Scientist: The target is a DUF5611 domain-containing protein, or possibly one domain of it, and the binder is a 69-residue minibinder.

Target: MERFDVRRGLIKEVEGTGGLGALAKEFFDHVEDSSDKSFEASHGVMTSIEARYENGAMIVDVTNVPPDFENPEAMKSAMEDRKRWTAFLDRATGYNSKQRGDKAKEGAKKASKAKSAISAAKHFMEMSESITEDKREQAESLIREIEELLEDNDNTKAKGRAEKLNKLFN

Starting binder: QRPITAADRVMEVRLSKIIPALTLQRLDHPSKKVMRDLRRAVRQYAEVVEPEKKRKALEVLGILDEFAQ

This is the structural model for those sequences.
Amino acid sequence: MERFDVRRGLIKEVEGTGGLGALAKEFFDHVEDSSDKSFEASHGVMTSIEARYENGAMIVDVTNVPPDFENPEAMKSAMEDRKRWTAFLDRATGYNSKQRGDKAKEGAKKASKAKSAISAAKHFMEMSESITEDKREQAESLIREIEELLEDNDNTKAKGRAEKLNKLFN
Amino acid sequence: QRPITAADRVMEVRLSKIIPALTLQRLDHPSKKVMRDLRRAVRQYAEVVEPEKKRKALEVLGILDEFAQ
Repeated sequence: MERFDVRRGLIKEVEGTGGLGALAKEFFDHVEDSSDKSFEASHGVMTSIEARYENGAMIVDVTNVPPDFENPEAMKSAMEDRKRWTAFLDRATGYNSKQRGDKAKEGAKKASKAKSAISAAKHFMEMSESITEDKREQAESLIREIEELLEDNDNTKAKGRAEKLNKLFN
Repeated sequence: QRPITAADRVMEVRLSKIIPALTLQRLDHPSKKVMRDLRRAVRQYAEVVEPEKKRKALEVLGILDEFAQ
């Protein structure tokens, strides 16, 4: 599962011009269960595409198969499928490939910081003899929330919650 | 069943390292490392296979080079 930031106002524009499902039909051979906000599809090496707009982002779940690396025609087709996916993302998110890559790098840094905060808090709670039960419960609640946000790839919120966790023991 | 060749070993290493990376990697941003490793695996395969397979492998390598631009 991946989460892509969407340029402000683009979701309403896409919904007003036929919806995300209609946009997907411009790019993919087999589009099903389409609506203004979601679709399911397949195309070439992308055997399953599930996408939806949610909370100002686009959430995607793509299953793909590797091409036959000994077959030039299969390799060319697979590379063309990847270009088609990139073109769809440009249209559906309003950001280009470099911008999405930069956002992914920042997201990975935020996820790493959130994971480090969880590890530090667990270690501190294991080593300290003076932590109140109230603070322990607050820390455990924050850890669960952060882990859920990381599972959803909402790394910005996960980092924000991790900052609260860090402050709990300062 | 035919014996395992050097080409079979190159393909096995390529599959064990490349397929998971391709299936887990974002389609939008091919990793420079993954593309480099794939190109190296195809080149190594081309060095140990019979002429017909070598010709196809070099054609695949050319396609991968075009994609990297």

What does the site look like?

Colleague: It runs from the target's loop around P66 and E70 along a helix bearing P72, M75, M79 and R82, and out to S97 and R100. The binder meets it mainly with helices 1 and 3, plus Y45 from helix 2. Every structure and binding effect here is computed, not measured. Each mutant is compared with the parent, the best design so far.

Scientist: What happens with P20->R and H29->Y, both in the binder's helix 1?

Colleague: Predicted affinity increases, and this mutant becomes the parent. Position 20 has no stable target contact with either residue. H29 lies against the target's S97 and G101, hydrogen-bonding to the S97 backbone, whereas Y29 makes a backbone hydrogen bond with T86. Removing a proline may steady the helix, but neither substitution can be credited alone.

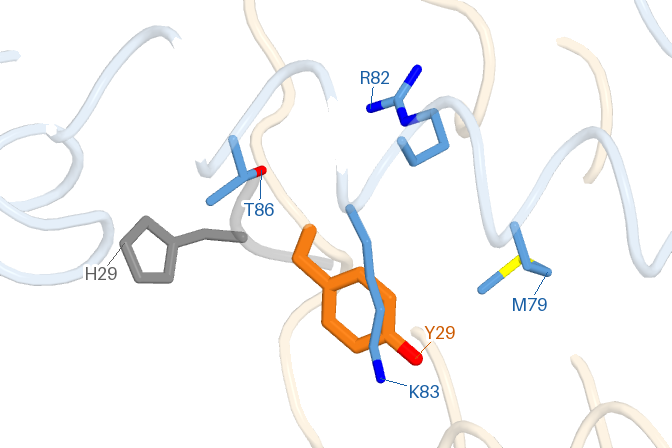
H29->Y near the target's M79, R82, K83 and T86, with the old side chain gray, the new one orange and target residues blue. Here and below, any dashes link polar atoms that lie close in one sampled model; a bond that most other predictions lack is treated as absent in the text.

Scientist: And D28->Y in helix 1 with K53->H in helix 3?

Colleague: The pair is strongly disfavored by the calculation, which finds no reliable binding mode. In the parent, D28 forms a salt bridge with the target's R100, and K53 forms one with its E70. Tyrosine is uncharged and histidine mostly so, making the loss of those charge pairs a plausible cause.

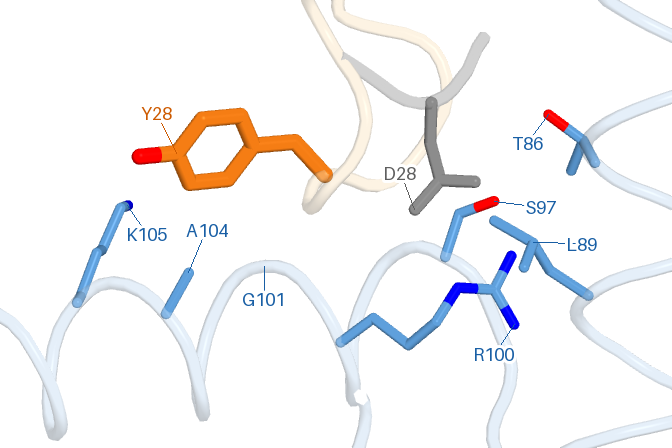
D28->Y overlaid on the parent's pose, near the target's L89, S97 and R100.

Scientist: How about Y45->L in helix 2 with E59->G in helix 3?

Colleague: That is a large predicted loss, again without a dependable pose. The binder's Y45 rests on the target's F69 and hydrogen-bonds to E70, while E59 leans on P72. Leucine lacks the ring and hydroxyl, and glycine removes a side chain and tends to loosen helices. Either could be responsible.

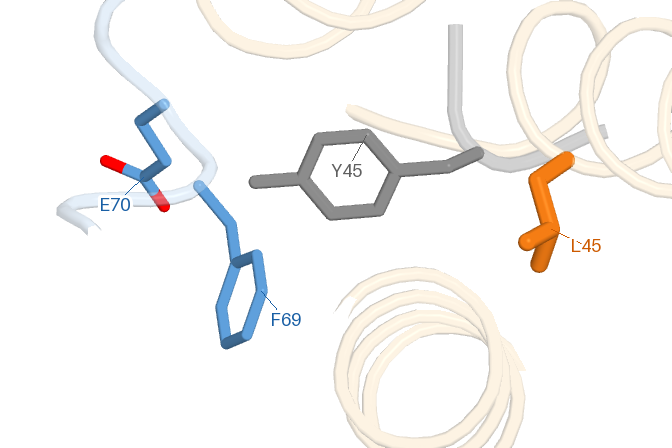
Y45->L beside the target's F69 and E70.

Scientist: What about I19->L and L27->I in helix 1?

Colleague: They are expected to reduce affinity. Position 19 touches the target's F69 and M75 either way. L27 packs against the target's R82, while I27 shows only a backbone hydrogen bond there. Moving the side chain's branch point may spoil the fit, even with size and hydrophobicity unchanged.

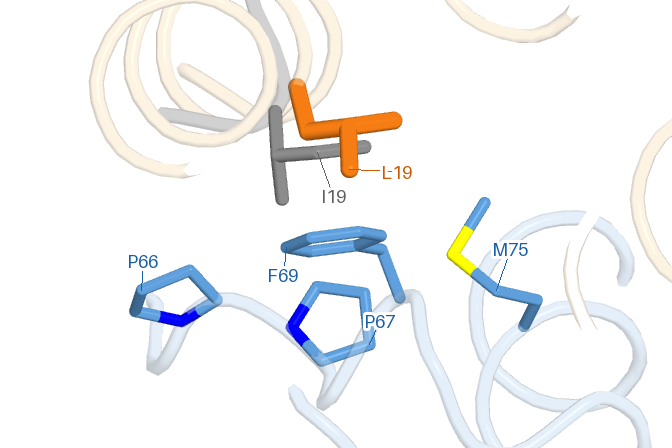
I19->L among the target's P66, P67, F69 and M75.

Scientist: And L24->I in helix 1 with V60->L in helix 3?

Colleague: Predicted affinity decreases. L24 has no persistent contact in this parent, and I24 only grazes the target's N64 and R82. V60 nestles against the target's P72 and M75, but L60 keeps only M75. The compact valine perhaps fits that spot better.

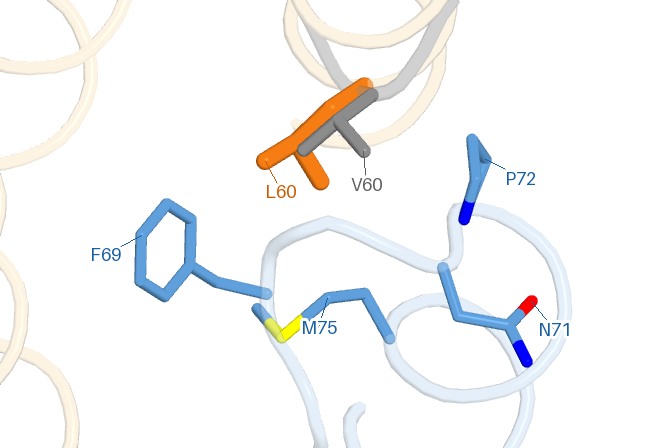
V60->L near the target's P72 and M75.

Scientist: What does Y45->L do by itself?

Colleague: It is predicted to be strongly deleterious, and the complex can no longer be modelled with confidence. Giving up tyrosine's contacts with the target's F69 and E70 appears costly, and hydrophobicity alone does not replace them. This substitution is enough to account for the earlier loss alongside E59->G, so the glycine's own effect stays unknown.

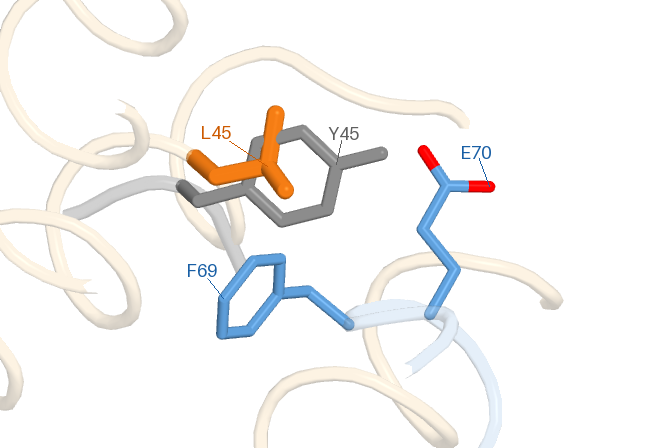
Y45->L next to the target's F69 and E70.

Scientist: And S16->A in helix 1 with Y45->W?

Colleague: The calculation favors this mutant, so it is the new parent. S16 only brushes the target's F69, whereas A16 packs against it. W45 covers both F69 and E70, though tyrosine's hydrogen bond is gone, and the binder's L24 gains contact with the target's N64 and V65. Taken with the leucine result, this suggests that an aromatic face matters more than the hydroxyl at 45. Alanine, nonpolar and helix-friendly, may share the credit.

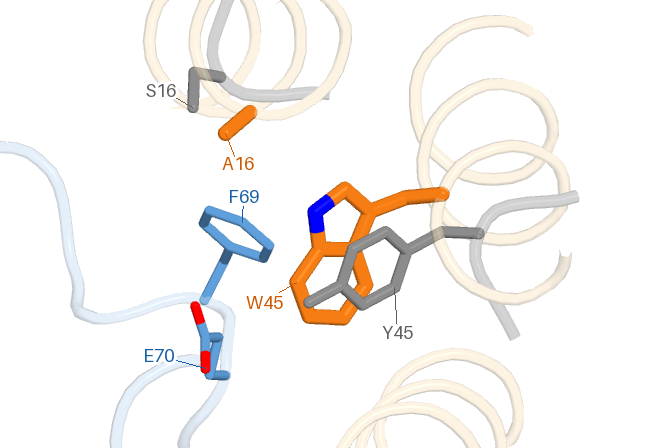
Y45->W and S16->A around the target's F69 and E70.

Scientist: What about Y29->W in helix 1 with I63->E in helix 3?

Colleague: Predicted affinity falls sharply, and no convincing pose emerges. Y29 has no lasting contact in the current parent, while I63 lies on the target's P72 and K76. Glutamate might seem a partner for that lysine, but it also puts a charge against a nonpolar proline ring. That is a likely cost, though the tryptophan may contribute.

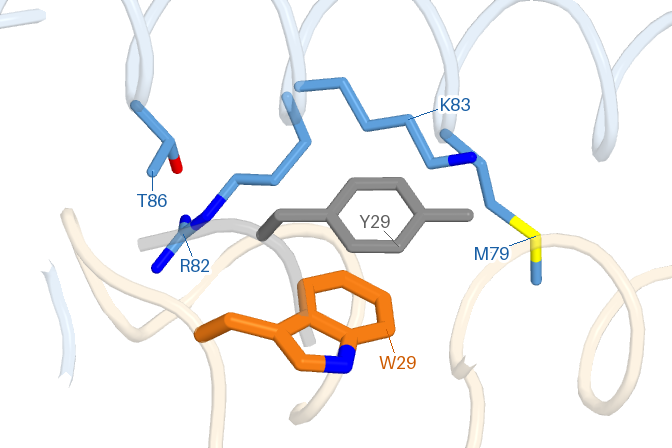
Y29->W near the target's M79, R82, K83 and T86.

Scientist: And L22->S with Y29->P, both in helix 1?

Colleague: A large loss is predicted. Position 22 just skims the target's R82 before and after. P29 gains a contact with the target's S97, while the binder's M35 loses M79. Those small changes explain little. Proline could distort the end of the helix, and serine could weaken the binder's own packing.

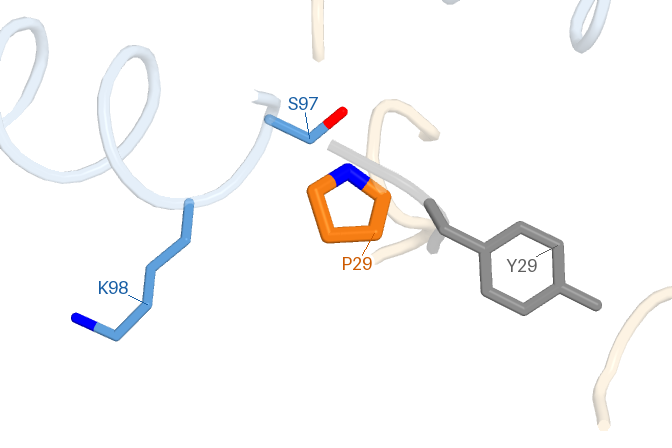
Y29->P near the target's S97 and K98.

Scientist: How do L24->D and D28->S fare, in the same helix?

Colleague: They are expected to reduce affinity greatly. L24 covers the target's N64, V65 and P66. Aspartate gives that up and, despite a backbone hydrogen bond with R82, brings a negative charge near the target's E2. S28 hydrogen-bonds to the target's S97 and R100 but cannot keep the R100 salt bridge. The binder's T23 also leaves P67 and M75. The new polar contacts seem poor compensation for lost packing and less suitable charges.

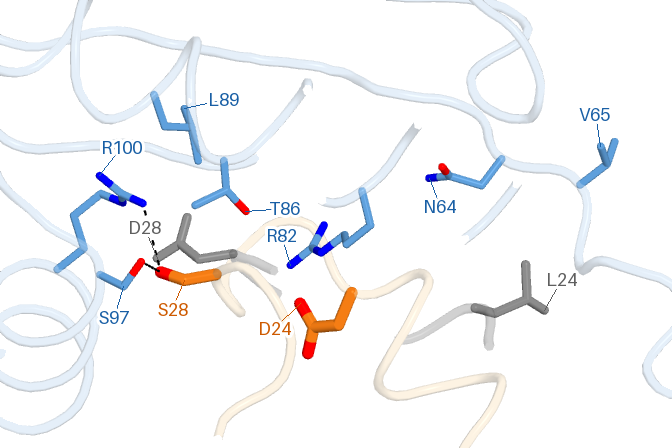
D28->S and L24->D near the target's N64, V65, R82, S97 and R100.

Scientist: What about Y29->L with K56->A in helix 3?

Colleague: This mutant is heavily disfavored by the calculation, with no trustworthy placement on the target. Y29 has no regular partner, and K56 only lightly touches the target's E70 and P72, so the contacts do not explain the outcome. All three mutants that replace Y29 are predicted to fare badly, but each carries a second substitution.

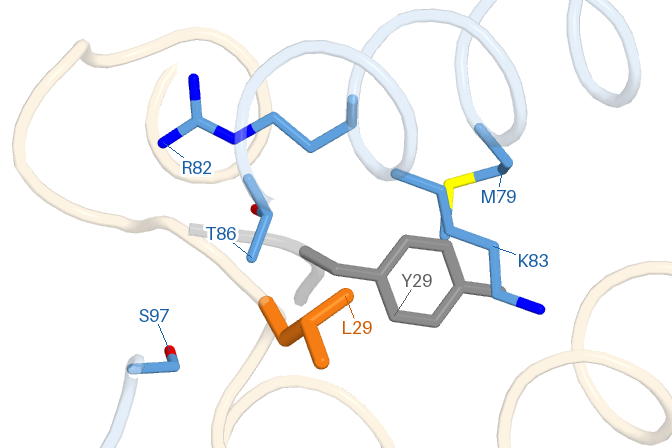
Y29->L near the target's R82, T86 and S97.

Scientist: And L38->I in helix 2 with V60->S?

Colleague: The pair is predicted to be highly deleterious, leaving the pose uncertain. L38 makes only glancing contact with the target's M75, but V60 sits on P72 and M75. A small polar serine probably covers that nonpolar patch poorly. With the earlier V60->L, this points toward valine, although neither mutant isolates the position.

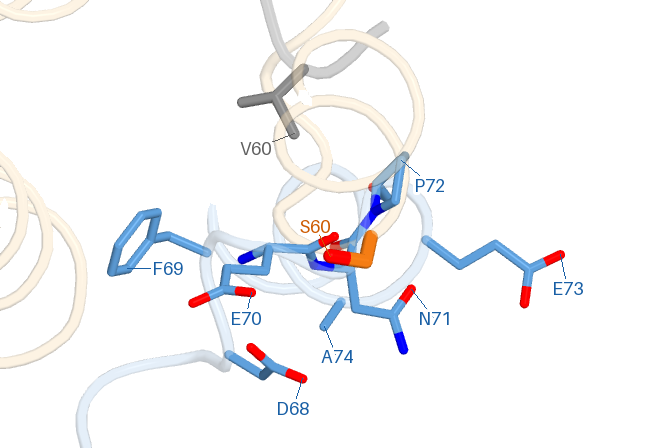
V60->S overlaid on the parent's pose, near the target's F69, N71 and P72.

Scientist: What about I18->K in helix 1 and P30->G in the loop after it?

Colleague: That is a predicted gain, and both carry forward into the parent. Neither position holds a target contact before or after. Nearby, the binder's D28 gains a backbone hydrogen bond with the target's S97, and Y29 settles on R100, although the binder's E12 approaches the like-charged E70. A more flexible loop might let the helix end adjust, but any effect appears indirect.

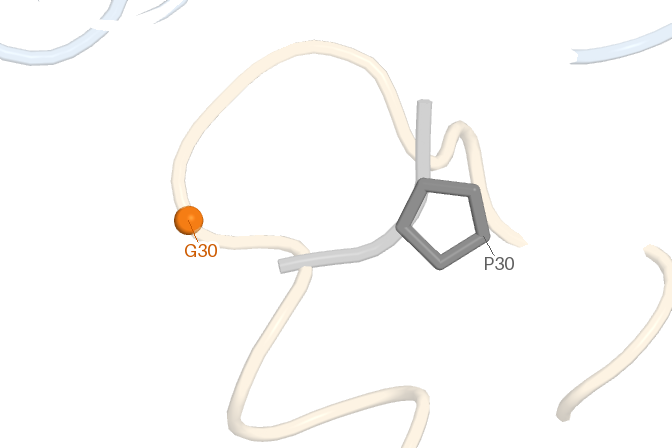
P30->G, with no target residue close enough to be drawn.

Scientist: And T23->D in helix 1 with M35->F in helix 2?

Colleague: Predicted affinity drops. T23 contacts the target's P67 and M75 and makes a backbone hydrogen bond with R82, while D23 hardly reaches N64. M35 touches the target's M79, but F35 finds no consistent partner. The binder's Y29 also loses R100, G101 and A104. A charge at 23 and a rigid ring at 35 may each fit poorly against these nonpolar neighbors.

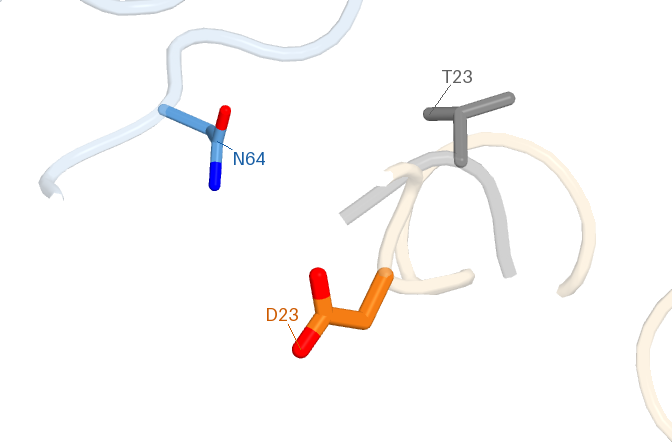
T23->D near the target's N64.

Scientist: What does R26->Y do in helix 1?

Colleague: It is expected to enhance affinity, and it becomes the parent. R26 forms a salt bridge with the target's E2, whereas Y26 packs against M79 and R82. The pose shifts, bringing the binder's L27 onto the target's V45, N64 and A78, while R20 loses P66, L24 loses V65, and T23 loses its bond with R82. As the only substitution, tyrosine earns the credit. Its ring and the resulting packing apparently outweigh the salt bridge.

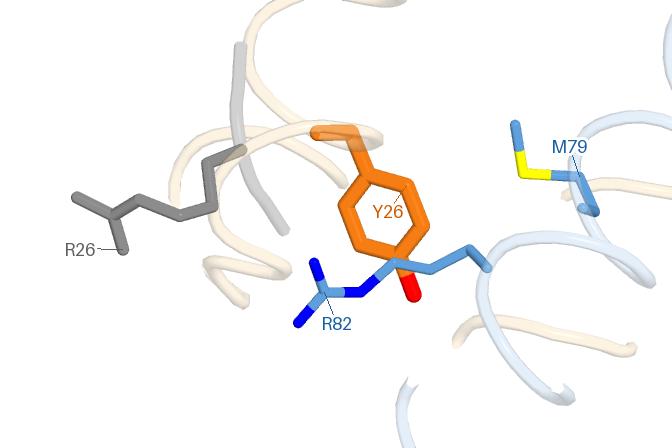
R26->Y beside the target's M79 and R82.

Scientist: And E59->R in helix 3?

Colleague: It is predicted to be neutral, so the parent keeps E59. Both side chains lean on the target's P72, and arginine adds a salt bridge with E73. Exposed charge pairs compete with water, which may be why this one brings no clear benefit.

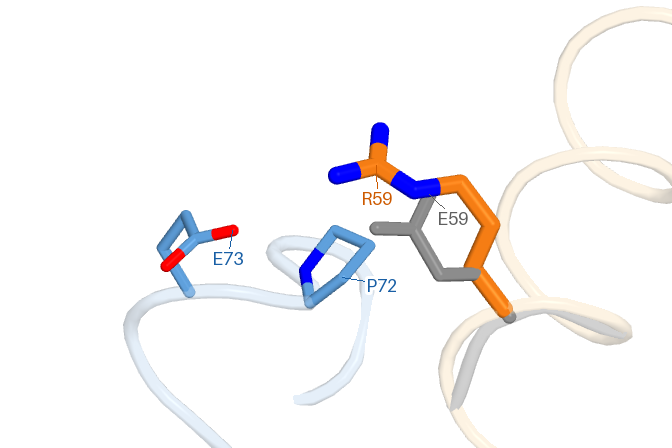
E59->R beside the target's P72 and E73.

Scientist: Which design comes out best overall?

Colleague: The R26->Y mutant, which also carries S16->A, I18->K, P20->R, H29->Y, P30->G and Y45->W. Its modelled interface is confident, and its predicted affinity is far above the starting binder's.

Best design: QRPITAADRVMEVRLAKKIRALTLQYLDYGSKKVMRDLRRAVRQWAEVVEPEKKRKALEVLGILDEFAQ

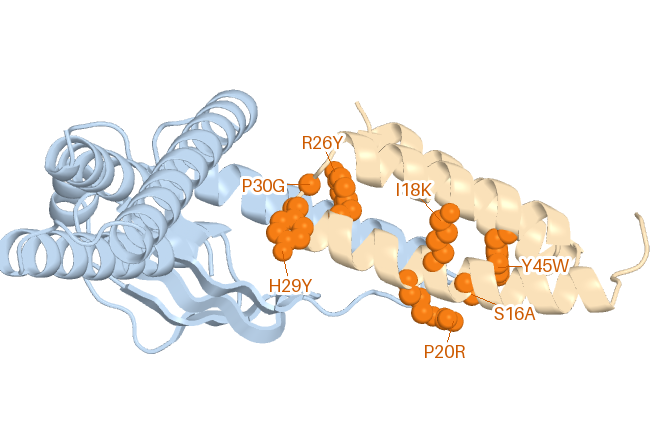
The whole final complex, with the target pale blue, the binder pale orange and side chains that differ from the start as orange spheres.

Scientist: So what does this target want from a binder?

Colleague: The predictions favor close, largely nonpolar packing. Around the target's F69, that means an aromatic residue at binder position 45, supported by A16, I19 and R20. The target's P72 and M75 are covered by the binder's compact V60, flanked by I63 and T23. Along M79, the predictions favor tyrosine at binder position 26, with L64 and F67 extending the contact. The binder's L24 and L27 supply aliphatic packing around the target's N64, while D28 hydrogen-bonds there and K53 pairs with E70.

The clearest substitution to avoid is leucine at 45. With less certainty, since they come from paired substitutions, the predictions disfavor acidic residues at 23, 24 and 63, serine or leucine at 60, and replacing D28, Y29 or K53. An extra salt bridge need not improve predicted affinity, and at position 26 the calculation prefers a well-placed ring.